A binder for the small ribosomal subunit protein bS16 of Gammaproteobacteria faced a mixed chemical problem. The site combined positively charged arginines and lysines with exposed aromatic and aliphatic side chains, spread over strands, loops and the start of a helix. Covering such a surface means displacing water from its nonpolar patches without leaving its charges buried and unpaired.

The target sequence: MVKIRLSRGGAKGRPFYHIIVTDGRNARDGRNIERVGYFNPIAAGKDVRLELDTAKVKAWVEKGAQMTEKVKSLYKEANKKAA

The starting binder, a 125-residue nanobody: QVQLQESGGGLVQAGGSLRLSCAASGRIRGIDSGGWYRQAPGKEREFVATIDRDGGTYYADSVKGRFTISRDNAKNTVYLQMNSLKPEDTAVYYCAAVVEEYDYSFGGYELTDYWGQGTQVTVSS

Folding the sequences together gives this model.
């Protein structure tokens, strides 16, 4: 089962989260297929808070990928910016 | 529903100390990262401090050496110890955290973020 979710990243003490497509549900095997964006919860000033390739997300969802609730929210936010 | 509850704000004389707390409640497995932000009247919200899951910290230059961020994983709580307070530290202080919350779409814990409502810190001269 393909999932679109947040994954931990960033420098020590500077949380930064990748938005990734993963394969499989088992606890040992959350393989990253590809990164489709990032979310910086501490963005300030010139920092970009959200970057998301909505076309890639749409394509994955059409192939049956499921988004976490947070990714759904970010996807909606990203689409509003494009409007 | 996850909530972040700030406490510990108040009025203090310059040179004094305060300790802010931010407790996360709800169906969470834990806090992945936490941080404090502040907004003074007429100014934009600014970064103060962060702590990651492994205890790594990062501070704004304006508070480095005076403020210490810490966490208590058993209590799902992030703290900000503020020493040597100055009038320019006066602001509403906001807690923000990325938590591992139960995601009903997946039937498991996933990362999401929340902000607290803020707590006033006032430093008098």
């Amino acid at each position: 089962m393909v999932k679109i979710r947040l994954s931990r990243g960033g420098a020590k003490g500077r949380p930064f989260y990748h938005i990734i497509v993963t394969d499989g549900r088992n606890a040992r095997d959350g393989r990253n297929i590809e990164r489709v964006g990032y979310f910086n919860p501490i963005a300030a000033g010139k920092d970009v808070r959200l970057e998301l390739d909505t076309a890639k997300v749409k394509a994955w969802v059409e192939k049956g990928a499921q988004m976490t609730e947070k990714v759904k929210s970010l996807y909606k936010e990203a689409n509003k910016k494009a409007a | 529903q996850v909530q972040l509850q700030e406490s510990g704000g108040g009025l203090v004389q310059a040179g004094g100390s305060l300790r802010l707390s931010c407790a996360a409640s709800g169906r969470i497995r834990g806090i992945d990262s936490g941080g404090w932000y502040r907004q003074a009247p007429g100014k934009e919200r600014e970064f103060v401090a962060t702590i990651d899951r492994d205890g790594g910290t990062y501070y704004a230059d304006s508070v480095k050496g005076r403020f210490t961020i810490s966490r208590d994983n058993a209590k799902n709580t992030v703290y900000l110890q503020m020493n040597s307070l100055k009038p320019e530290d006066t602001a509403v202080y906001y807690c923000a955290a990325v938590v591992e919350e139960y995601d009903y779409s997946f039937g498991g814990y996933e990362l999401t973020d929340y902000w607290g409502q803020g707590t006033q810190v006032t430093v008098s001269s």

Numbering is sequential along each chain and follows no antibody scheme. All structures and binding effects here came from computation, not measurement.

In the starting model, the nanobody's CDR1 loop met target Arg8, Pro15 and Tyr17, while CDR2 lay against target Gly13 and Arg14. The long CDR3 covered the target's strands and its stretch from Gln66 to Lys70. Each round mutated the best design so far, called the incumbent. Mutations always refer to the binder.

Round 1 tried D32Y+F106W. Binder Asp32 had formed a salt bridge with target Arg8 and both hydrogen-bonded to and rested against Tyr17. Binder Phe106 had lain on target Lys3, Gln66, Met67 and Thr68. In summary, the prediction was a large setback. The variant could not be placed reliably on the target, so its contacts offered no explanation, and neither mutation could be singled out.

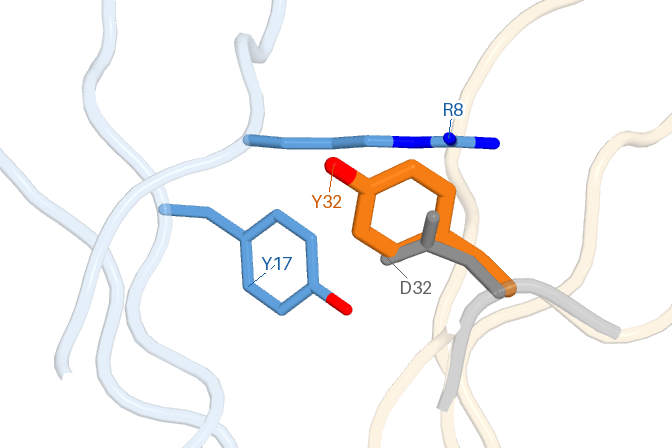
D32Y, with the variant laid onto the incumbent's pose, showing the old side chain in gray, the new one in orange, and target Arg8 and Tyr17 in blue. Each close-up shows one of several predicted models, with close polar atoms joined by dashes; the discussion ignores those that don't recur across predictions.

Round 2 tested D52N in CDR2, where Asp52 had touched target Gly13 and hydrogen-bonded to its backbone. The modelled interface was likely about as good as that of the incumbent, which was kept. Asn52 still touched Gly13 without the hydrogen bond, and binder Tyr58 lost its bond to target Arg14. Those bonds apparently contributed little in this setting.

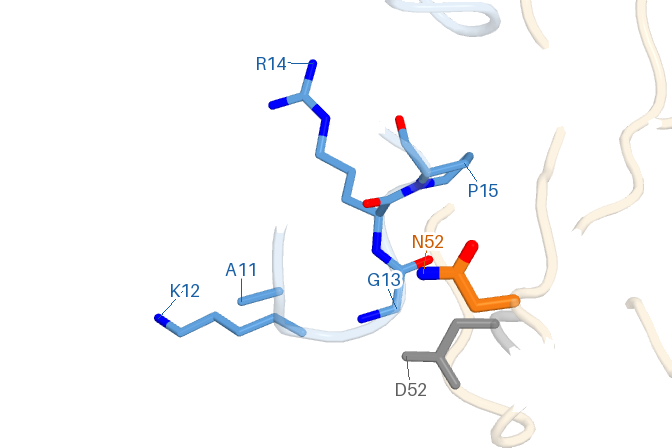
D52N beside the target loop from Ala11 to Pro15.

Round 3 combined S105I+D113N in CDR3. Ser105 had hydrogen-bonded to target Glu69, while Asp113 had touched target Phe39 and formed a salt bridge with Lys70. Following these mutations, the complex showed impaired predicted binding. Ile105 only grazed target Glu69 and Lys72, and Asn113 lay against Phe39 and Pro41 with a hydrogen bond to Lys70. Either the lost serine bond or the lost charge pair could have been responsible.

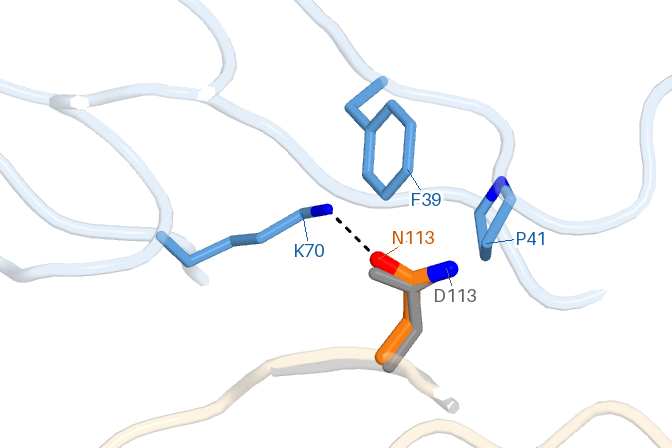
D113N with target Phe39, Pro41 and Lys70.

Round 4 introduced A96Y at the base of CDR3, where alanine had made no lasting target contact. This one could be thought of as a predicted upgrade to binding, and it became the incumbent. Tyr96 reached target Pro41. Binder Tyr58 took over from Tyr37 against target Ile42 and lost its hydrogen bond to Arg14, while binder Val98 left Pro41. Aromatic rings stack well on proline, which plausibly explained the gain.

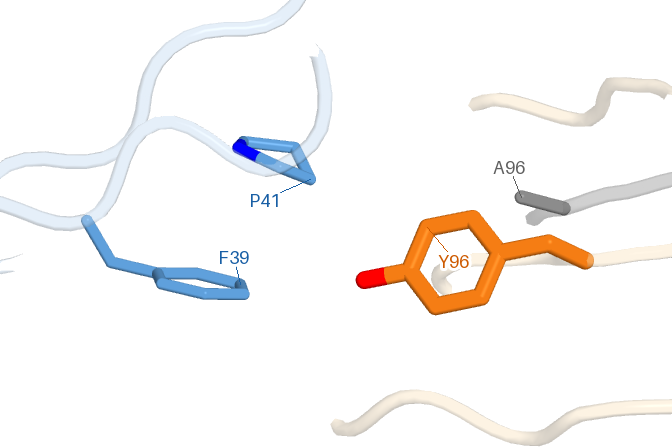
A96Y with target Phe39 and Pro41.

Round 5 tried Y58W+D113Q. In the incumbent, Tyr58 had rested on target Arg14 and Ile42, and Asp113 had lain against target Lys70 in a salt bridge. Predicted binding afterwards was much weaker. Trp58 contacted target Gly13 and Arg14, while Gln113 touched only Phe39. Losing the charge at position 113 was again a suspect, although the bulkier tryptophan might have contributed.

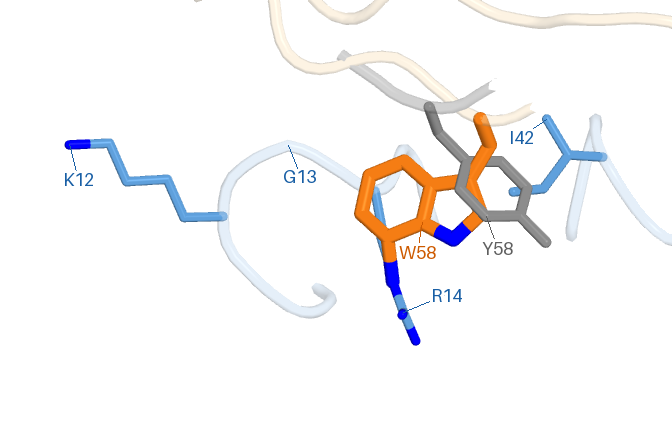
Y58W with target Lys12, Gly13, Arg14 and Ile42.

Round 6 made D113L alone, replacing the binder's salt-bridge partner for target Lys70. The expected effect on affinity was strongly detrimental. Leu113 settled against target Phe39, the nanobody shifted, and binder Leu111 lost touch with target Leu6. Nonpolar contact apparently could not replace the charge pair, a reading consistent with the earlier asparagine and glutamine variants.

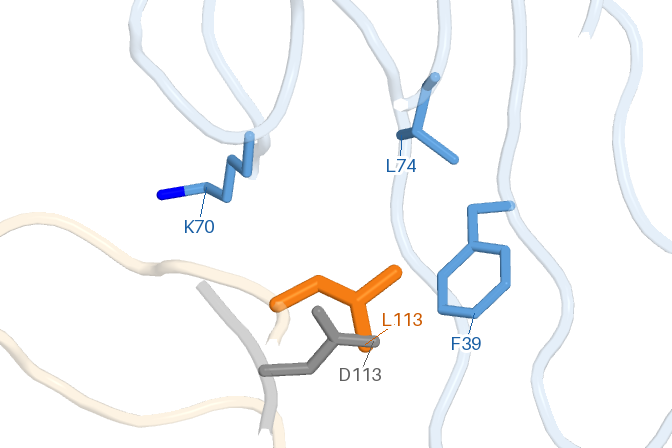
D113L with target Phe39, Lys70 and Leu74.

Round 7 tested L111G in CDR3, where leucine had covered target Leu6, Ser7 and Tyr17. The computed result, in short, was a major setback. Gly111 held no stable contact, and the nanobody moved, bringing its framework residues Tyr37 and Phe47 to target Gly13. Binder Asp32 lost both Arg8 and Tyr17. The leucine had probably helped seat the whole interface, and glycine may also have loosened the loop.

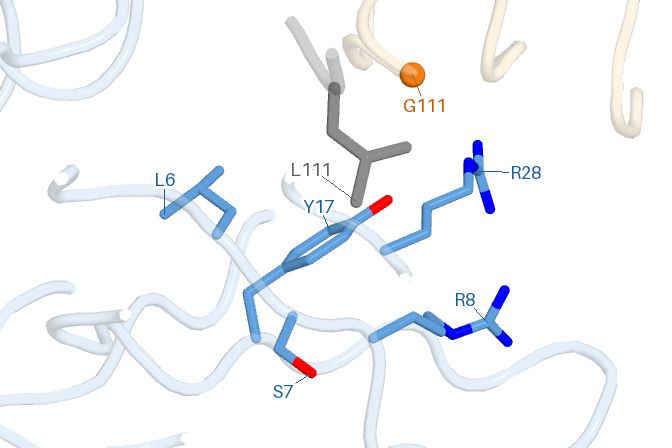
L111G with target Leu6, Ser7, Arg8, Tyr17 and Arg28.

Round 8 paired D32W+Y58Q. Asp32 had engaged target Arg8 and Tyr17, and Tyr58 had leaned on target Arg14 and Ile42. The modelled interface was likely far worse than the incumbent's. In an altered pose, Trp32 found no steady partner, Gln58 touched target Lys12, and binder Ser33 lost target Pro15 and Tyr17. Disruption around CDR1 was a plausible cause, but the two mutations were not separated.

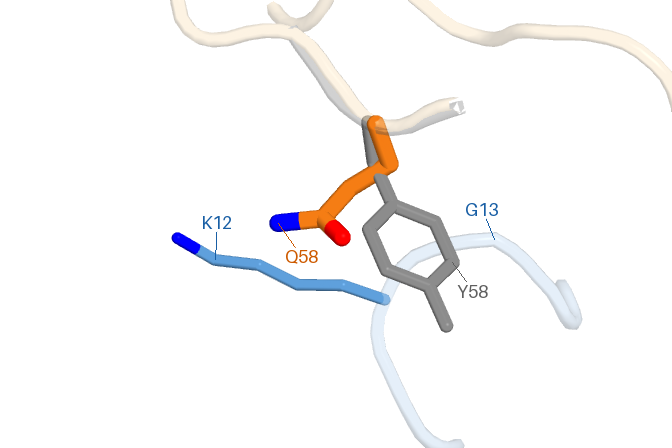
Y58Q near target Lys12 and Gly13, with the old binder laid onto the new pose.

Round 9 made D32G alone, removing the side chain that had held target Arg8 and Tyr17. Following the mutation, the complex showed severely impaired binding in the model. Gly32 made no persistent contact, the binder repositioned, and its Ser33 again lost target Pro15 and Tyr17. Since glycine adds no bulk, the missing carboxylate offered a common explanation for this result and those involving aromatic replacements.

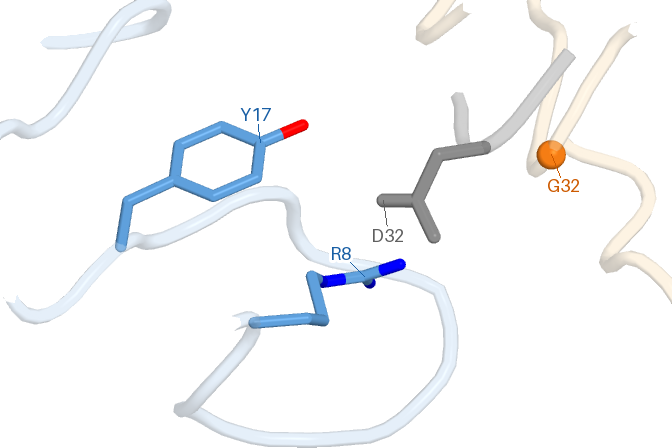
D32G with target Arg8 and Tyr17.

Round 10 tried Y58E+L111Y. Tyr58 had contacted target Arg14 and Ile42, and Leu111 had sat on target Leu6, Ser7 and Tyr17. The pair amounted to a predicted upgrade and joined A96Y in the incumbent. Glu58 formed a salt bridge with Arg14, while Tyr111 kept the leucine's partners and added Arg8. Binder Asp52 gained a hydrogen bond to the Arg14 backbone, and binder Arg53 came against Arg8 despite their like charges, while binder Ser33 lost its bond to Tyr17. The new charge pair, the broader ring, or both could have supplied the benefit.

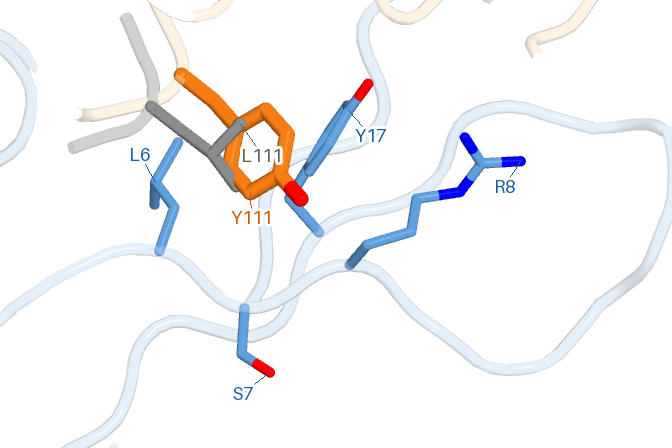
L111Y with target Leu6, Ser7, Arg8 and Tyr17.

Round 11 applied Y96A+Y111L, restoring two starting residues while keeping Glu58. Tyr96 had touched target Pro41, and Tyr111 had spanned target Leu6, Ser7, Arg8 and Tyr17. Binding afterwards was predicted to be weaker. Ala96 lost Pro41, Leu111 lost Arg8, and binder Asp52 gave up both its bond to the Arg14 backbone and a salt bridge it had formed with Arg8. At least one of the tyrosines therefore seemed useful.

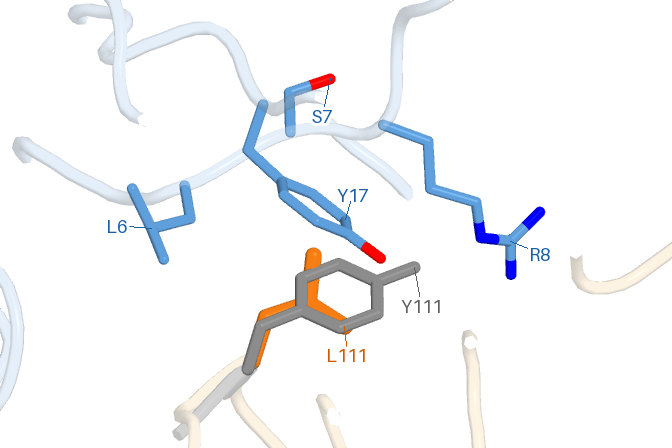
Y111L with target Leu6, Ser7, Arg8 and Tyr17.

Round 12 tested D32N+Y111V. Both original residues had contacted target Arg8 and Tyr17, with Tyr111 also covering Leu6 and Ser7. The computed effect on affinity was sharply detrimental. Neither replacement kept a stable hold, the pose changed, and binder Asp52 lost its salt bridge to Arg8. Neutralizing one side chain and shortening the other probably stripped support from the same patch, in unknown proportions.

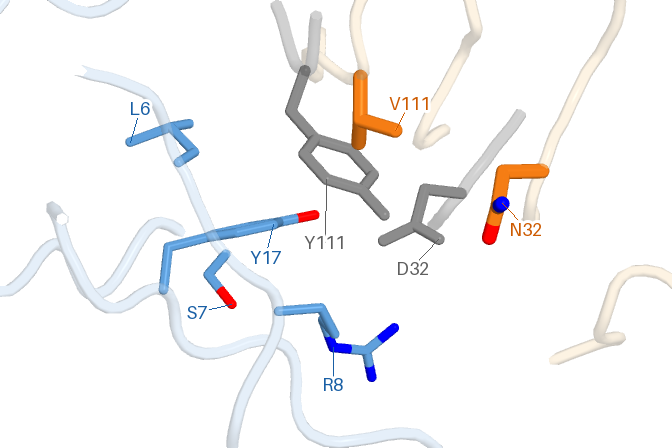
Y111V and D32N with target Leu6, Ser7, Arg8 and Tyr17.

Round 13 combined S105N+Y111W. Ser105 had hydrogen-bonded to target Glu69, and Tyr111 had lain across target Leu6, Ser7, Arg8 and Tyr17. In sum, the prediction was a large setback. Asn105 preserved the Glu69 bond, Trp111 lost only Ser7, and binder Asp32 no longer pressed against Tyr17. Tryptophan may have fitted poorly, but such modest contact changes did not explain the size of the drop.

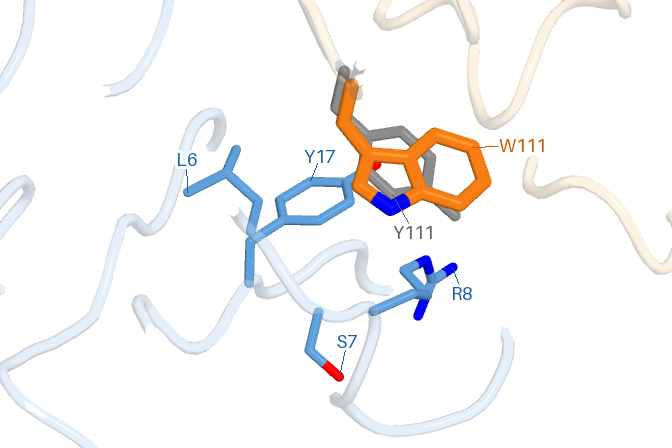
Y111W with target Leu6, Ser7, Arg8 and Tyr17.

Round 14 made F106M in CDR3, where the incumbent's phenylalanine had rested on target Lys3, Arg5 and Thr68. The modelled interface was likely on a par with the incumbent's, and the mutation was not kept. Met106 contacted target Lys3, Gln66 and Thr68. A flexible nonpolar chain apparently served about as well as a ring.

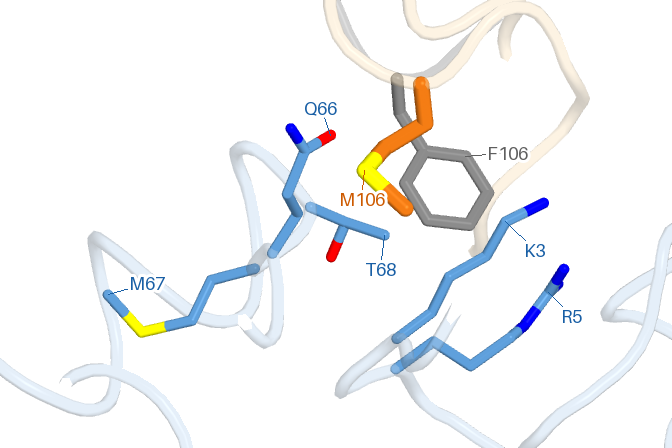
F106M with target Lys3, Arg5, Gln66, Met67 and Thr68.

Round 15 tried D32F+D103E. Asp32 had held target Arg8 and Tyr17. Asp103, in CDR3, had touched target Glu69 and hydrogen-bonded to its backbone, although both were negatively charged. Following these mutations, predicted binding was greatly impaired. No dependable pose emerged, so new contacts could not be read. The result matched every other loss of Asp32 and left the effect of Glu103 unknown.

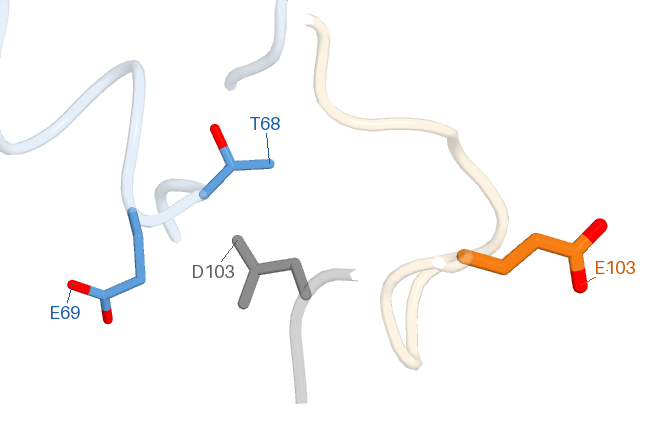
D103E near target Thr68 and Glu69, with the variant laid onto the incumbent's pose.

Round 16 paired F106M+G108I in CDR3. Phe106 had touched target Lys3, Arg5 and Thr68, while Gly108 had no regular partner. The pair could be regarded as a predicted upgrade to binding, and it became the incumbent. Met106 lay on target Lys3, Gln66, Met67 and Thr68, and Ile108 met Arg5. Because F106M alone had been neutral, the gain pointed to Ile108, at least alongside methionine, perhaps through contact with the arginine's hydrocarbon stem.

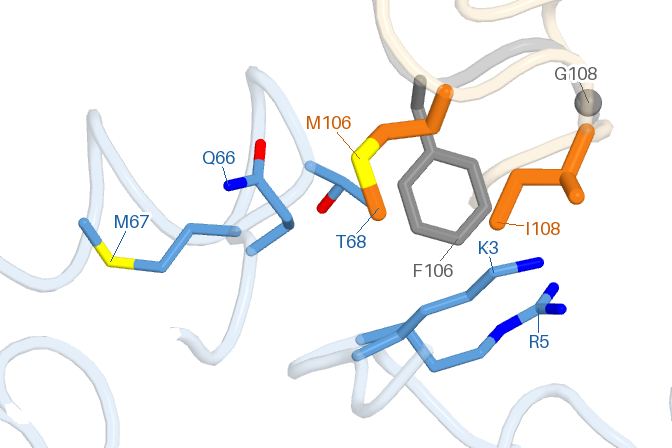
F106M and G108I with target Lys3, Arg5, Gln66, Met67 and Thr68.

The best design overall carried Y58E+A96Y+F106M+G108I+L111Y. It was predicted to bind far better than the starting nanobody, and its interface was modelled with confidence.

Its sequence: QVQLQESGGGLVQAGGSLRLSCAASGRIRGIDSGGWYRQAPGKEREFVATIDRDGGTEYADSVKGRFTISRDNAKNTVYLQMNSLKPEDTAVYYCYAVVEEYDYSMGIYEYTDYWGQGTQVTVSS

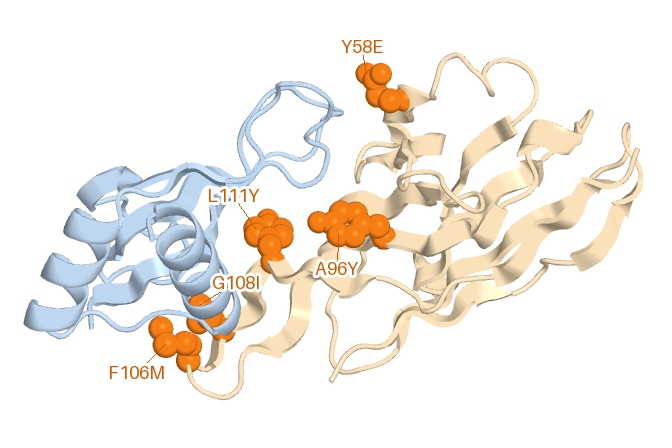
The whole final complex, with the target in pale blue, the binder in pale orange, and side chains that differ from the start as orange spheres.

The predictions favored a binder that met this target's positive charges with carboxylates. The clearest cases were binder Asp32, against target Arg8 and Tyr17, and binder Asp113, against target Lys70 and, in the final model, Arg49. Binder Glu58 and Asp52 also paired with target Arg14 and Arg8 respectively, although Glu58's benefit was never isolated and Asp52 tolerated asparagine in the starting design.

Around those charges, the predictions favored well-fitted nonpolar contact: a tyrosine at binder position 96 on target Pro41, an isoleucine at 108 on target Arg5, and methionine or phenylalanine at 106 near target Lys3 and Thr68. Binder position 111 called for a substantial side chain over target Leu6, Ser7 and Tyr17, with leucine serviceable and tyrosine present in the best design.

The changes to avoid were removing the acid at binder position 32 or 113 and cutting position 111 down to glycine. Valine and tryptophan at 111 also fared badly, though only in combination with other mutations. On this surface, added packing was predicted to help only in designs that kept both acidic anchors.